The target was a PH domain-containing protein from Mycobacterium.

Target sequence: MDIDSTAVACTLAATERKSRLAWINELNAAVLRDHRRDGSRIELAYDPSAASRVRELVDREKECCPFLNFTIREEDEACILVIEAPGDTGTAADELLAAYVDRGPTGGP

Starting minibinder sequence: SAAARYRRNPRYRRLKRRVLRILYRMLRELERAARRNPGSRKIRVFIEILRMIIYAIRQPKYPYRLLRRQLANLQEHFELVMA

The two are predicted to dock like this:
Amino acid sequence: MDIDSTAVACTLAATERKSRLAWINELNAAVLRDHRRDGSRIELAYDPSAASRVRELVDREKECCPFLNFTIREEDEACILVIEAPGDTGTAADELLAAYVDRGPTGGP
Amino acid sequence: SAAARYRRNPRYRRLKRRVLRILYRMLRELERAARRNPGSRKIRVFIEILRMIIYAIRQPKYPYRLLRRQLANLQEHFELVMA
Repeated sequence: MDIDSTAVACTLAATERKSRLAWINELNAAVLRDHRRDGSRIELAYDPSAASRVRELVDREKECCPFLNFTIREEDEACILVIEAPGDTGTAADELLAAYVDRGPTGGP
Repeated sequence: SAAARYRRNPRYRRLKRRVLRILYRMLRELERAARRNPGSRKIRVFIEILRMIIYAIRQPKYPYRLLRRQLANLQEHFELVMA
């Protein structure tokens, strides 16, 4: 039985985390253009029209996941979100970062 | 700075020390369990998460208001993993 890394690490109750992930998945389905992983760091490129929603995502996630580092760069052609987990890239870090690019129950890129 | 303000708050320092003491004890128990069950993915993953969270809590900027909730969530899952 797999442990749910986001449920263990996050300071939200399980139902609140599920709702938050659904909100993130909906945002990604609408406006996420591309992403790439580099070690313990993931870079997400969003449609520039999504900037206010990406800022809201970061505000919410900082409140429940203070162990992650979030940086937003708003450019003319993209809104770039960088998320970085501390320490070594392990299985848990992989699972935590993967949650931010999940597009729903069917999963995957 | 926000980090300096947190560092000088005696309630913050006391809670952080108490939380960290409990988490390090939990880590030691998990490490012993991992040696007895080296193939257990759930124990290994929990150890990874716990180490990451301990690192974050040791930082001066970790939010005071989240310390108790973080501890409670980890304790709940620790009981599930060790059952």

All structures and outcomes described here are computational predictions, and none was measured in an experiment.

## Step 1: E48L

E48L was strongly disfavored by the calculation, and the starting design was kept. Glu48, in the binder's third helix, had rested against the target's Gly90 and hydrogen-bonded to the backbone of Thr91 and Ala92. With leucine, the binder could not be placed reliably on the target. A carboxylate can accept hydrogen bonds from backbone amides exposed at the start of a helix, so the nonpolar replacement probably removed an anchor.

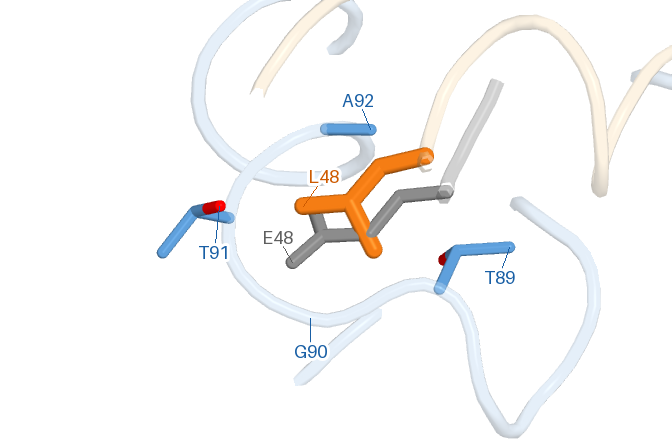
E48L with the old side chain in gray, the new one in orange, and target residues Thr89, Gly90, Thr91 and Ala92 in blue. These views use one predicted model apiece and draw its polar contacts as dashes; only those that persist from model to model count as bonds in the text.

## Step 2: V45I

Predicted binding improved with V45I, making this the best design so far. Val45, in helix 3 of the binder, had packed against the target's Ile3 and Thr91, and isoleucine kept the same partners. It adds a carbon while retaining valine's branched, nonpolar character, so it may have filled the existing space more snugly.

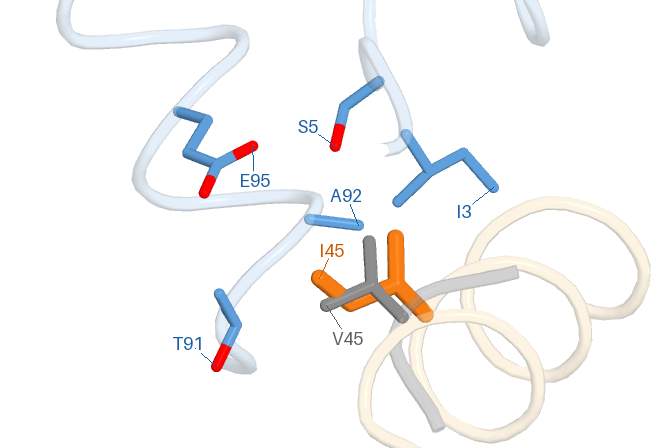
V45I among target residues Ile3, Ser5, Thr91, Ala92 and Glu95.

## Step 3: K42F

When K42F was added to the V45I design, predicted affinity fell sharply, and the mutation was dropped. Lys42 in binder helix 3 had leaned on the target's Ile3, whereas the variant had no dependable binding arrangement. Phenylalanine might seem a natural partner for isoleucine, but a rigid ring may fit poorly where a flexible chain lay. The positive charge may also have suited the target's nearby Asp2.

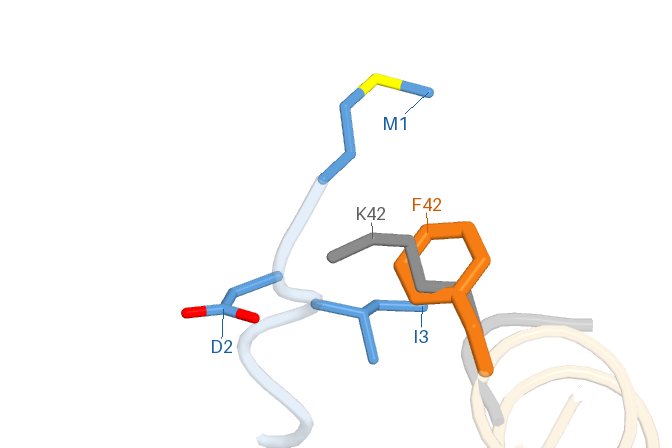
K42F, laid onto the earlier design's pose, near target residues Met1, Asp2 and Ile3.

## Step 4: E48D

E48D reduced predicted binding and was not carried forward. Where the binder's Glu48 had hydrogen-bonded to the backbone of target Thr91 and Ala92, aspartate only grazed those residues and lost the packing against Gly90. The binder's Met52 gained a contact with target Thr89. Aspartate keeps the charge but is a carbon shorter, so together with E48L this suggests that the site needs both a carboxylate and enough reach to deliver it.

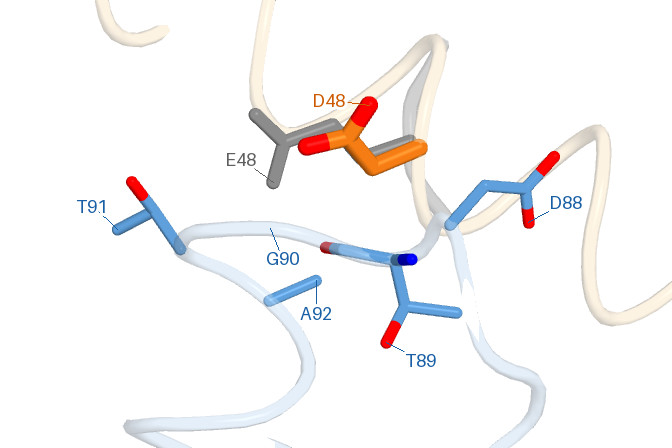
E48D beside the target stretch from Asp88 to Ala92.

## Step 5: R44M

The calculation disfavored R44M, leaving the V45I design as the best so far. Arg44 in binder helix 3 had formed a hydrogen bond with the target's Thr91, while methionine found no lasting partner on the target. Methionine is also long and flexible, but its side chain cannot donate a hydrogen bond, which likely explains the decline.

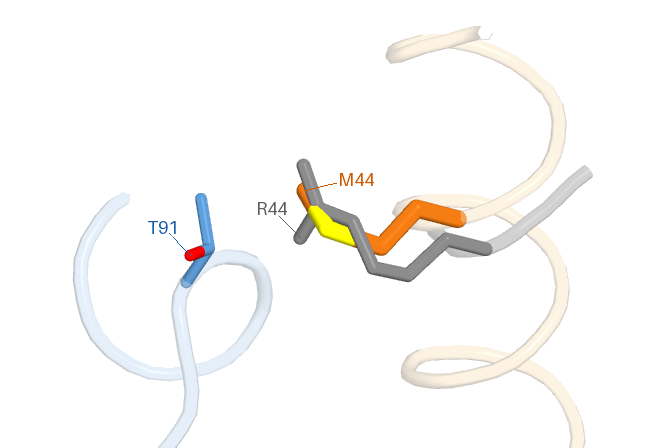
R44M next to target residue Thr91.

## Step 6: P63T

Predicted affinity rose greatly with P63T, and V45I/P63T became the best design so far. Pro63, in the binder loop between helices 3 and 4, had sat against the target's Pro66. Threonine made no consistent target contact itself, but the binder's Lys61 gained a hydrogen bond to the backbone of target Leu68, and the binder's Ile53 shifted from target Ala9 to Phe67. Removing proline's backbone constraint may have let the loop and adjoining helix settle into a better fit.

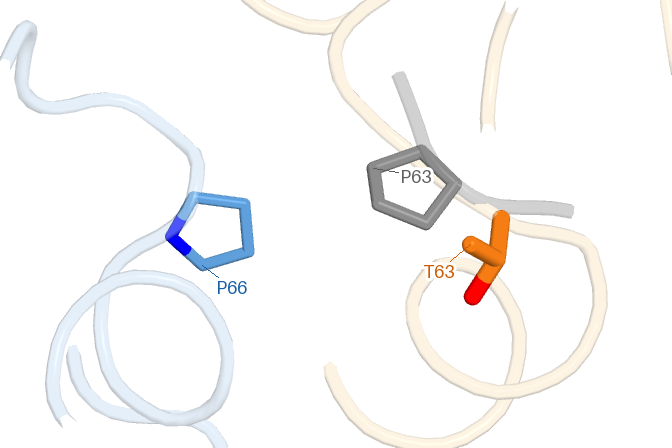
P63T with target residue Pro66.

## Step 7: N73T

N73T was expected to reduce affinity severely, so Asn73 stayed. From binder helix 4, this asparagine had hydrogen-bonded to the backbone of the target's Ala7, Val8 and Cys10. The threonine variant yielded no trustworthy model of the complex. An amide presents donor and acceptor groups in a fixed geometry, which threonine's shorter, branched side chain probably could not reproduce.

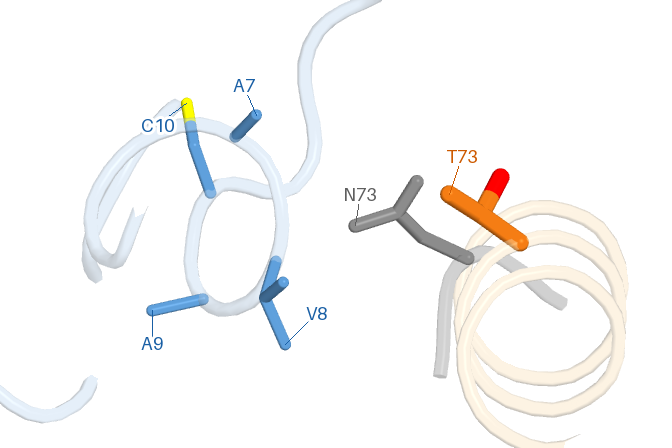
N73T, superimposed on the earlier design's pose, with target residues Ala7, Val8, Ala9 and Cys10.

## Step 8: M52Q

With M52Q, predicted binding was much reduced, and the mutation was discarded. Met52 in binder helix 3 had nestled among the target's Pro86, Ala92, Ala93 and Leu96, but with glutamine the binder's placement became uncertain. The side chains are similar in length, which points to polarity as the problem. Burying an amide among nonpolar groups costs it hydrogen bonds to water and offers little in return.

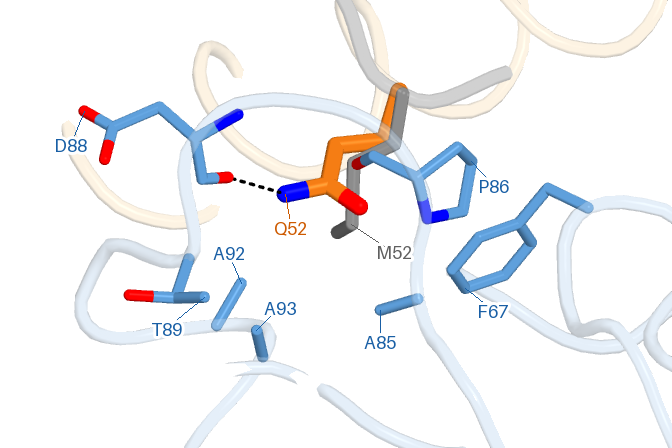
M52Q with target residues including Phe67, Pro86, Ala92 and Ala93.

## Step 9: I53E

I53E caused a steep fall in predicted affinity, and V45I/P63T remained the best design so far. Ile53, also in binder helix 3, had packed against the target's Phe67. No convincing bound arrangement emerged for the glutamate variant, plausibly because it put a negative charge where a hydrocarbon had covered an aromatic ring.

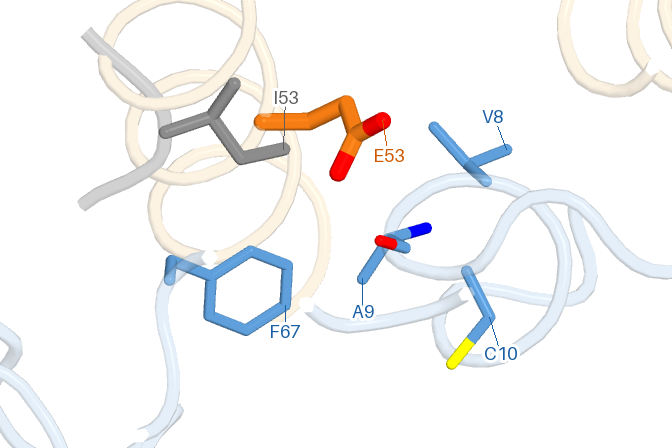
I53E near target residues Val8, Ala9, Cys10 and Phe67.

## Step 10: N73Y

The calculation heavily disfavored N73Y, and it was not kept. The binder's Tyr73 still hydrogen-bonded to the backbone of target Ala7, but merely packed against Val8 and Cys10, where asparagine had also made backbone hydrogen bonds. Elsewhere, binder Met52 gained contact with target Phe67, while binder Lys61 lost its hydrogen bonds to target Leu68 and Asn69, and binder Tyr62 left target Pro66. As with threonine, the amide's fit seemed hard to replace, and the large ring may also have displaced the binder.

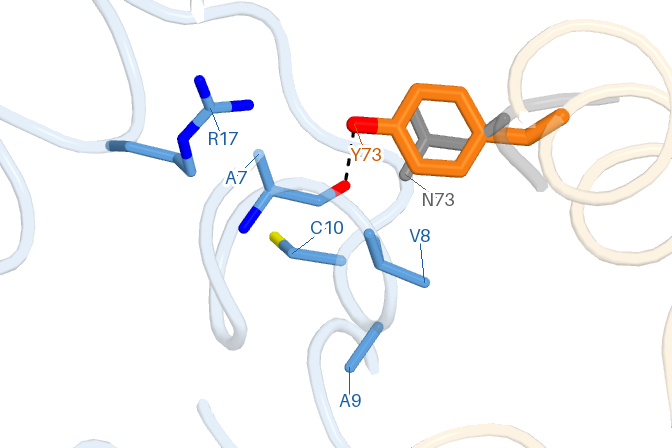
N73Y with target residues Ala7 to Cys10 and Arg17.

## Step 11: A56G

A56G was favored by the calculation, making V45I/A56G/P63T the best design so far. Ala56 in binder helix 3 had packed against the target's Phe67, which glycine hardly reached. Meanwhile, the binder's Met52 gained contact with Phe67 and gave up target Leu96. Removing a methyl group may have allowed better packing around the ring, enough to outweigh glycine's usual cost in a helix.

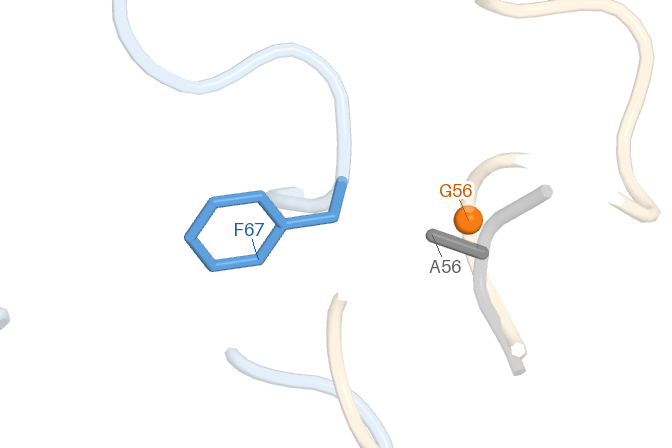
A56G beside target residue Phe67.

## Step 12: H77N

Predicted binding was essentially unchanged by H77N, so histidine was retained. Both side chains lay against the target's Val8 from binder helix 4, suggesting some tolerance at this position. The binder's Met52 and Ile53 regained contacts with target Leu96 and Ala9, respectively, but these additions brought no clear predicted benefit.

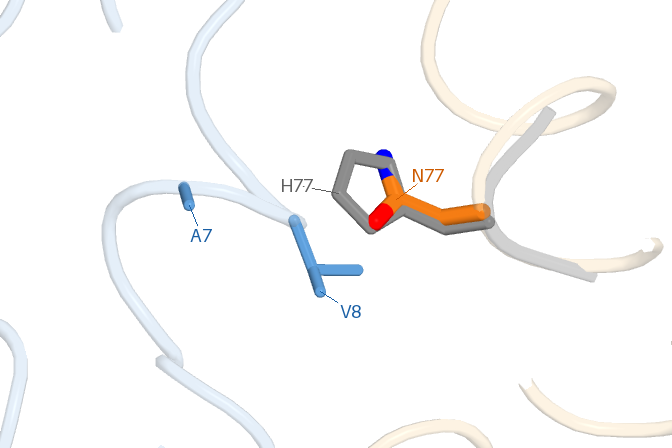
H77N alongside target residues Ala7 and Val8.

## Step 13: Y55F

Y55F left predicted affinity about level and was not adopted. In binder helix 3, phenylalanine rested on the target's Pro86 just as tyrosine had. Aromatic rings pack well against proline, and the hydroxyl group appeared to contribute little.

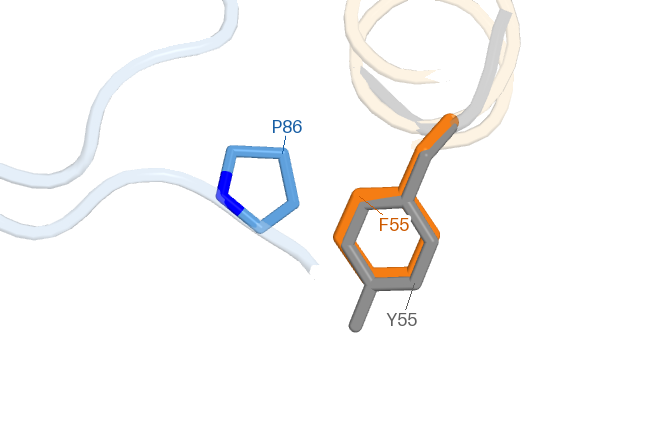
Y55F next to target residue Pro86.

## Step 14: K61R

Predicted affinity fell with K61R, and lysine stayed. In the binder loop, Lys61 had packed against the target's Pro66 and hydrogen-bonded to Asn69 and the Leu68 backbone. Arginine kept the Asn69 bond, lost the Pro66 packing and bonded to the backbone of Phe67 instead of Leu68. Binder Met52 and Arg69 also gained packing with target Leu96 and Thr11, respectively. Although the charge was conserved, arginine's broader tip may have suited this target loop less well.

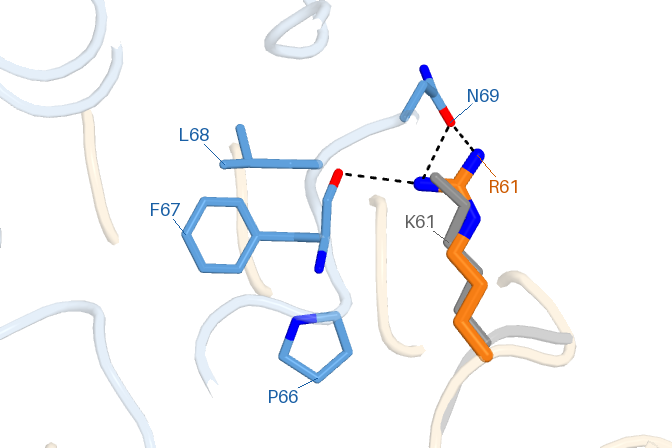
K61R with target residues Pro66, Phe67, Leu68 and Asn69.

## Step 15: P60G

P60G was expected to enhance affinity and joined the best design so far. Neither proline nor glycine at this binder loop position made a persistent target contact, and the neighboring Lys61 lost its hydrogen bond to the backbone of target Leu68. The contacts do not explain the gain, although glycine might have eased strain in the loop.

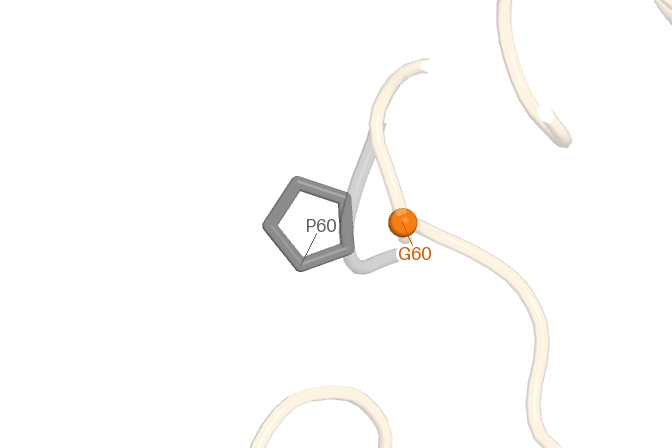
P60G, with no target residue close enough to be drawn.

## Step 16: V81L

V81L made no appreciable difference to predicted binding and was left out. Val81, near the end of binder helix 4, had only brushed the target's Met1 and Ile3, and leucine held no stable contact. Elsewhere, binder Lys42 gained packing against target Asp2, and binder His77 both packed against target Ala7 and hydrogen-bonded to its backbone. Position 81 was probably too peripheral for this swap to matter.

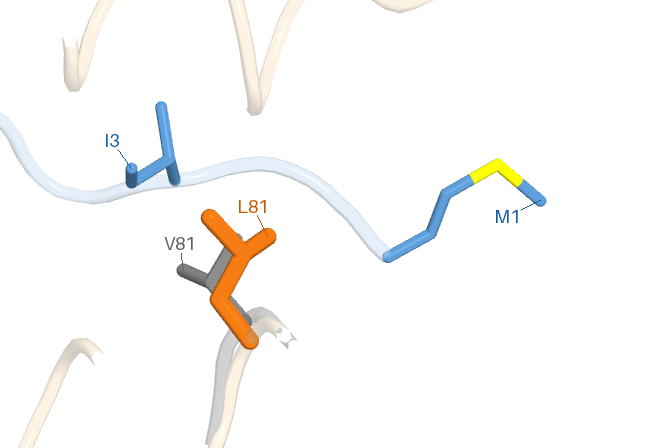
V81L near target residues Met1 and Ile3.

## The resulting design and what the target favors

The best design overall was V45I/A56G/P60G/P63T. Its predicted binding was greatly improved over the start, and its interface was modelled with confidence.

Final minibinder sequence: SAAARYRRNPRYRRLKRRVLRILYRMLRELERAARRNPGSRKIRIFIEILRMIIYGIRQGKYTYRLLRRQLANLQEHFELVMA

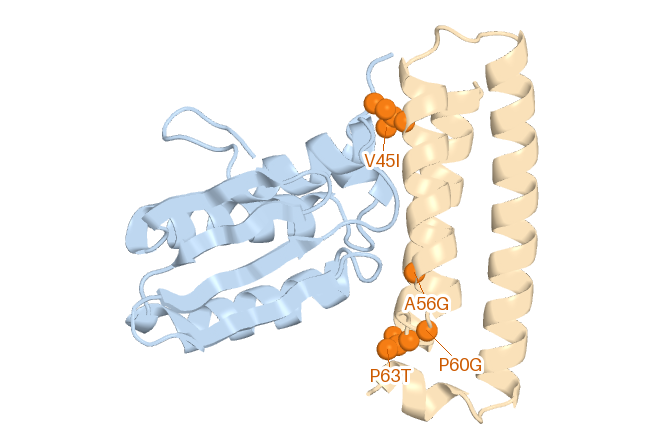
The whole final complex, with the target in pale blue, the binder in pale orange, and side chains that differ from the start as orange spheres.

The predictions favored a nonpolar face on binder helix 3. Isoleucine was preferred to valine at position 45, against target Ile3 and Thr91. Met52 and Ile53 covered target Phe67, with Met52 also reaching Pro86, Ala92 and Ala93, and either tyrosine or phenylalanine served at position 55. The binder's Phe46 and Ile49 extended this face over target Val8, although neither was varied.

Around that packing, the calculation favored polar side chains of particular length and shape. Chief among them were Glu48, bonded to the target backbone at Thr91 and Ala92, and Asn73, bonded to it at Ala7, Val8 and Cys10. The binder's Lys42, Arg44 and Lys61 were also preferred to the replacements tried, whereas positions 77 and 81 tolerated theirs.

The predictions also favored glycine at binder position 56 and the replacement of the loop prolines with Gly60 and Thr63, though these residues made little or no target contact. They argued against shortening or removing the Glu48 carboxylate, replacing the Asn73 amide, placing polar or charged groups at positions 52 and 53, and introducing aromatic bulk at positions 42 or 73.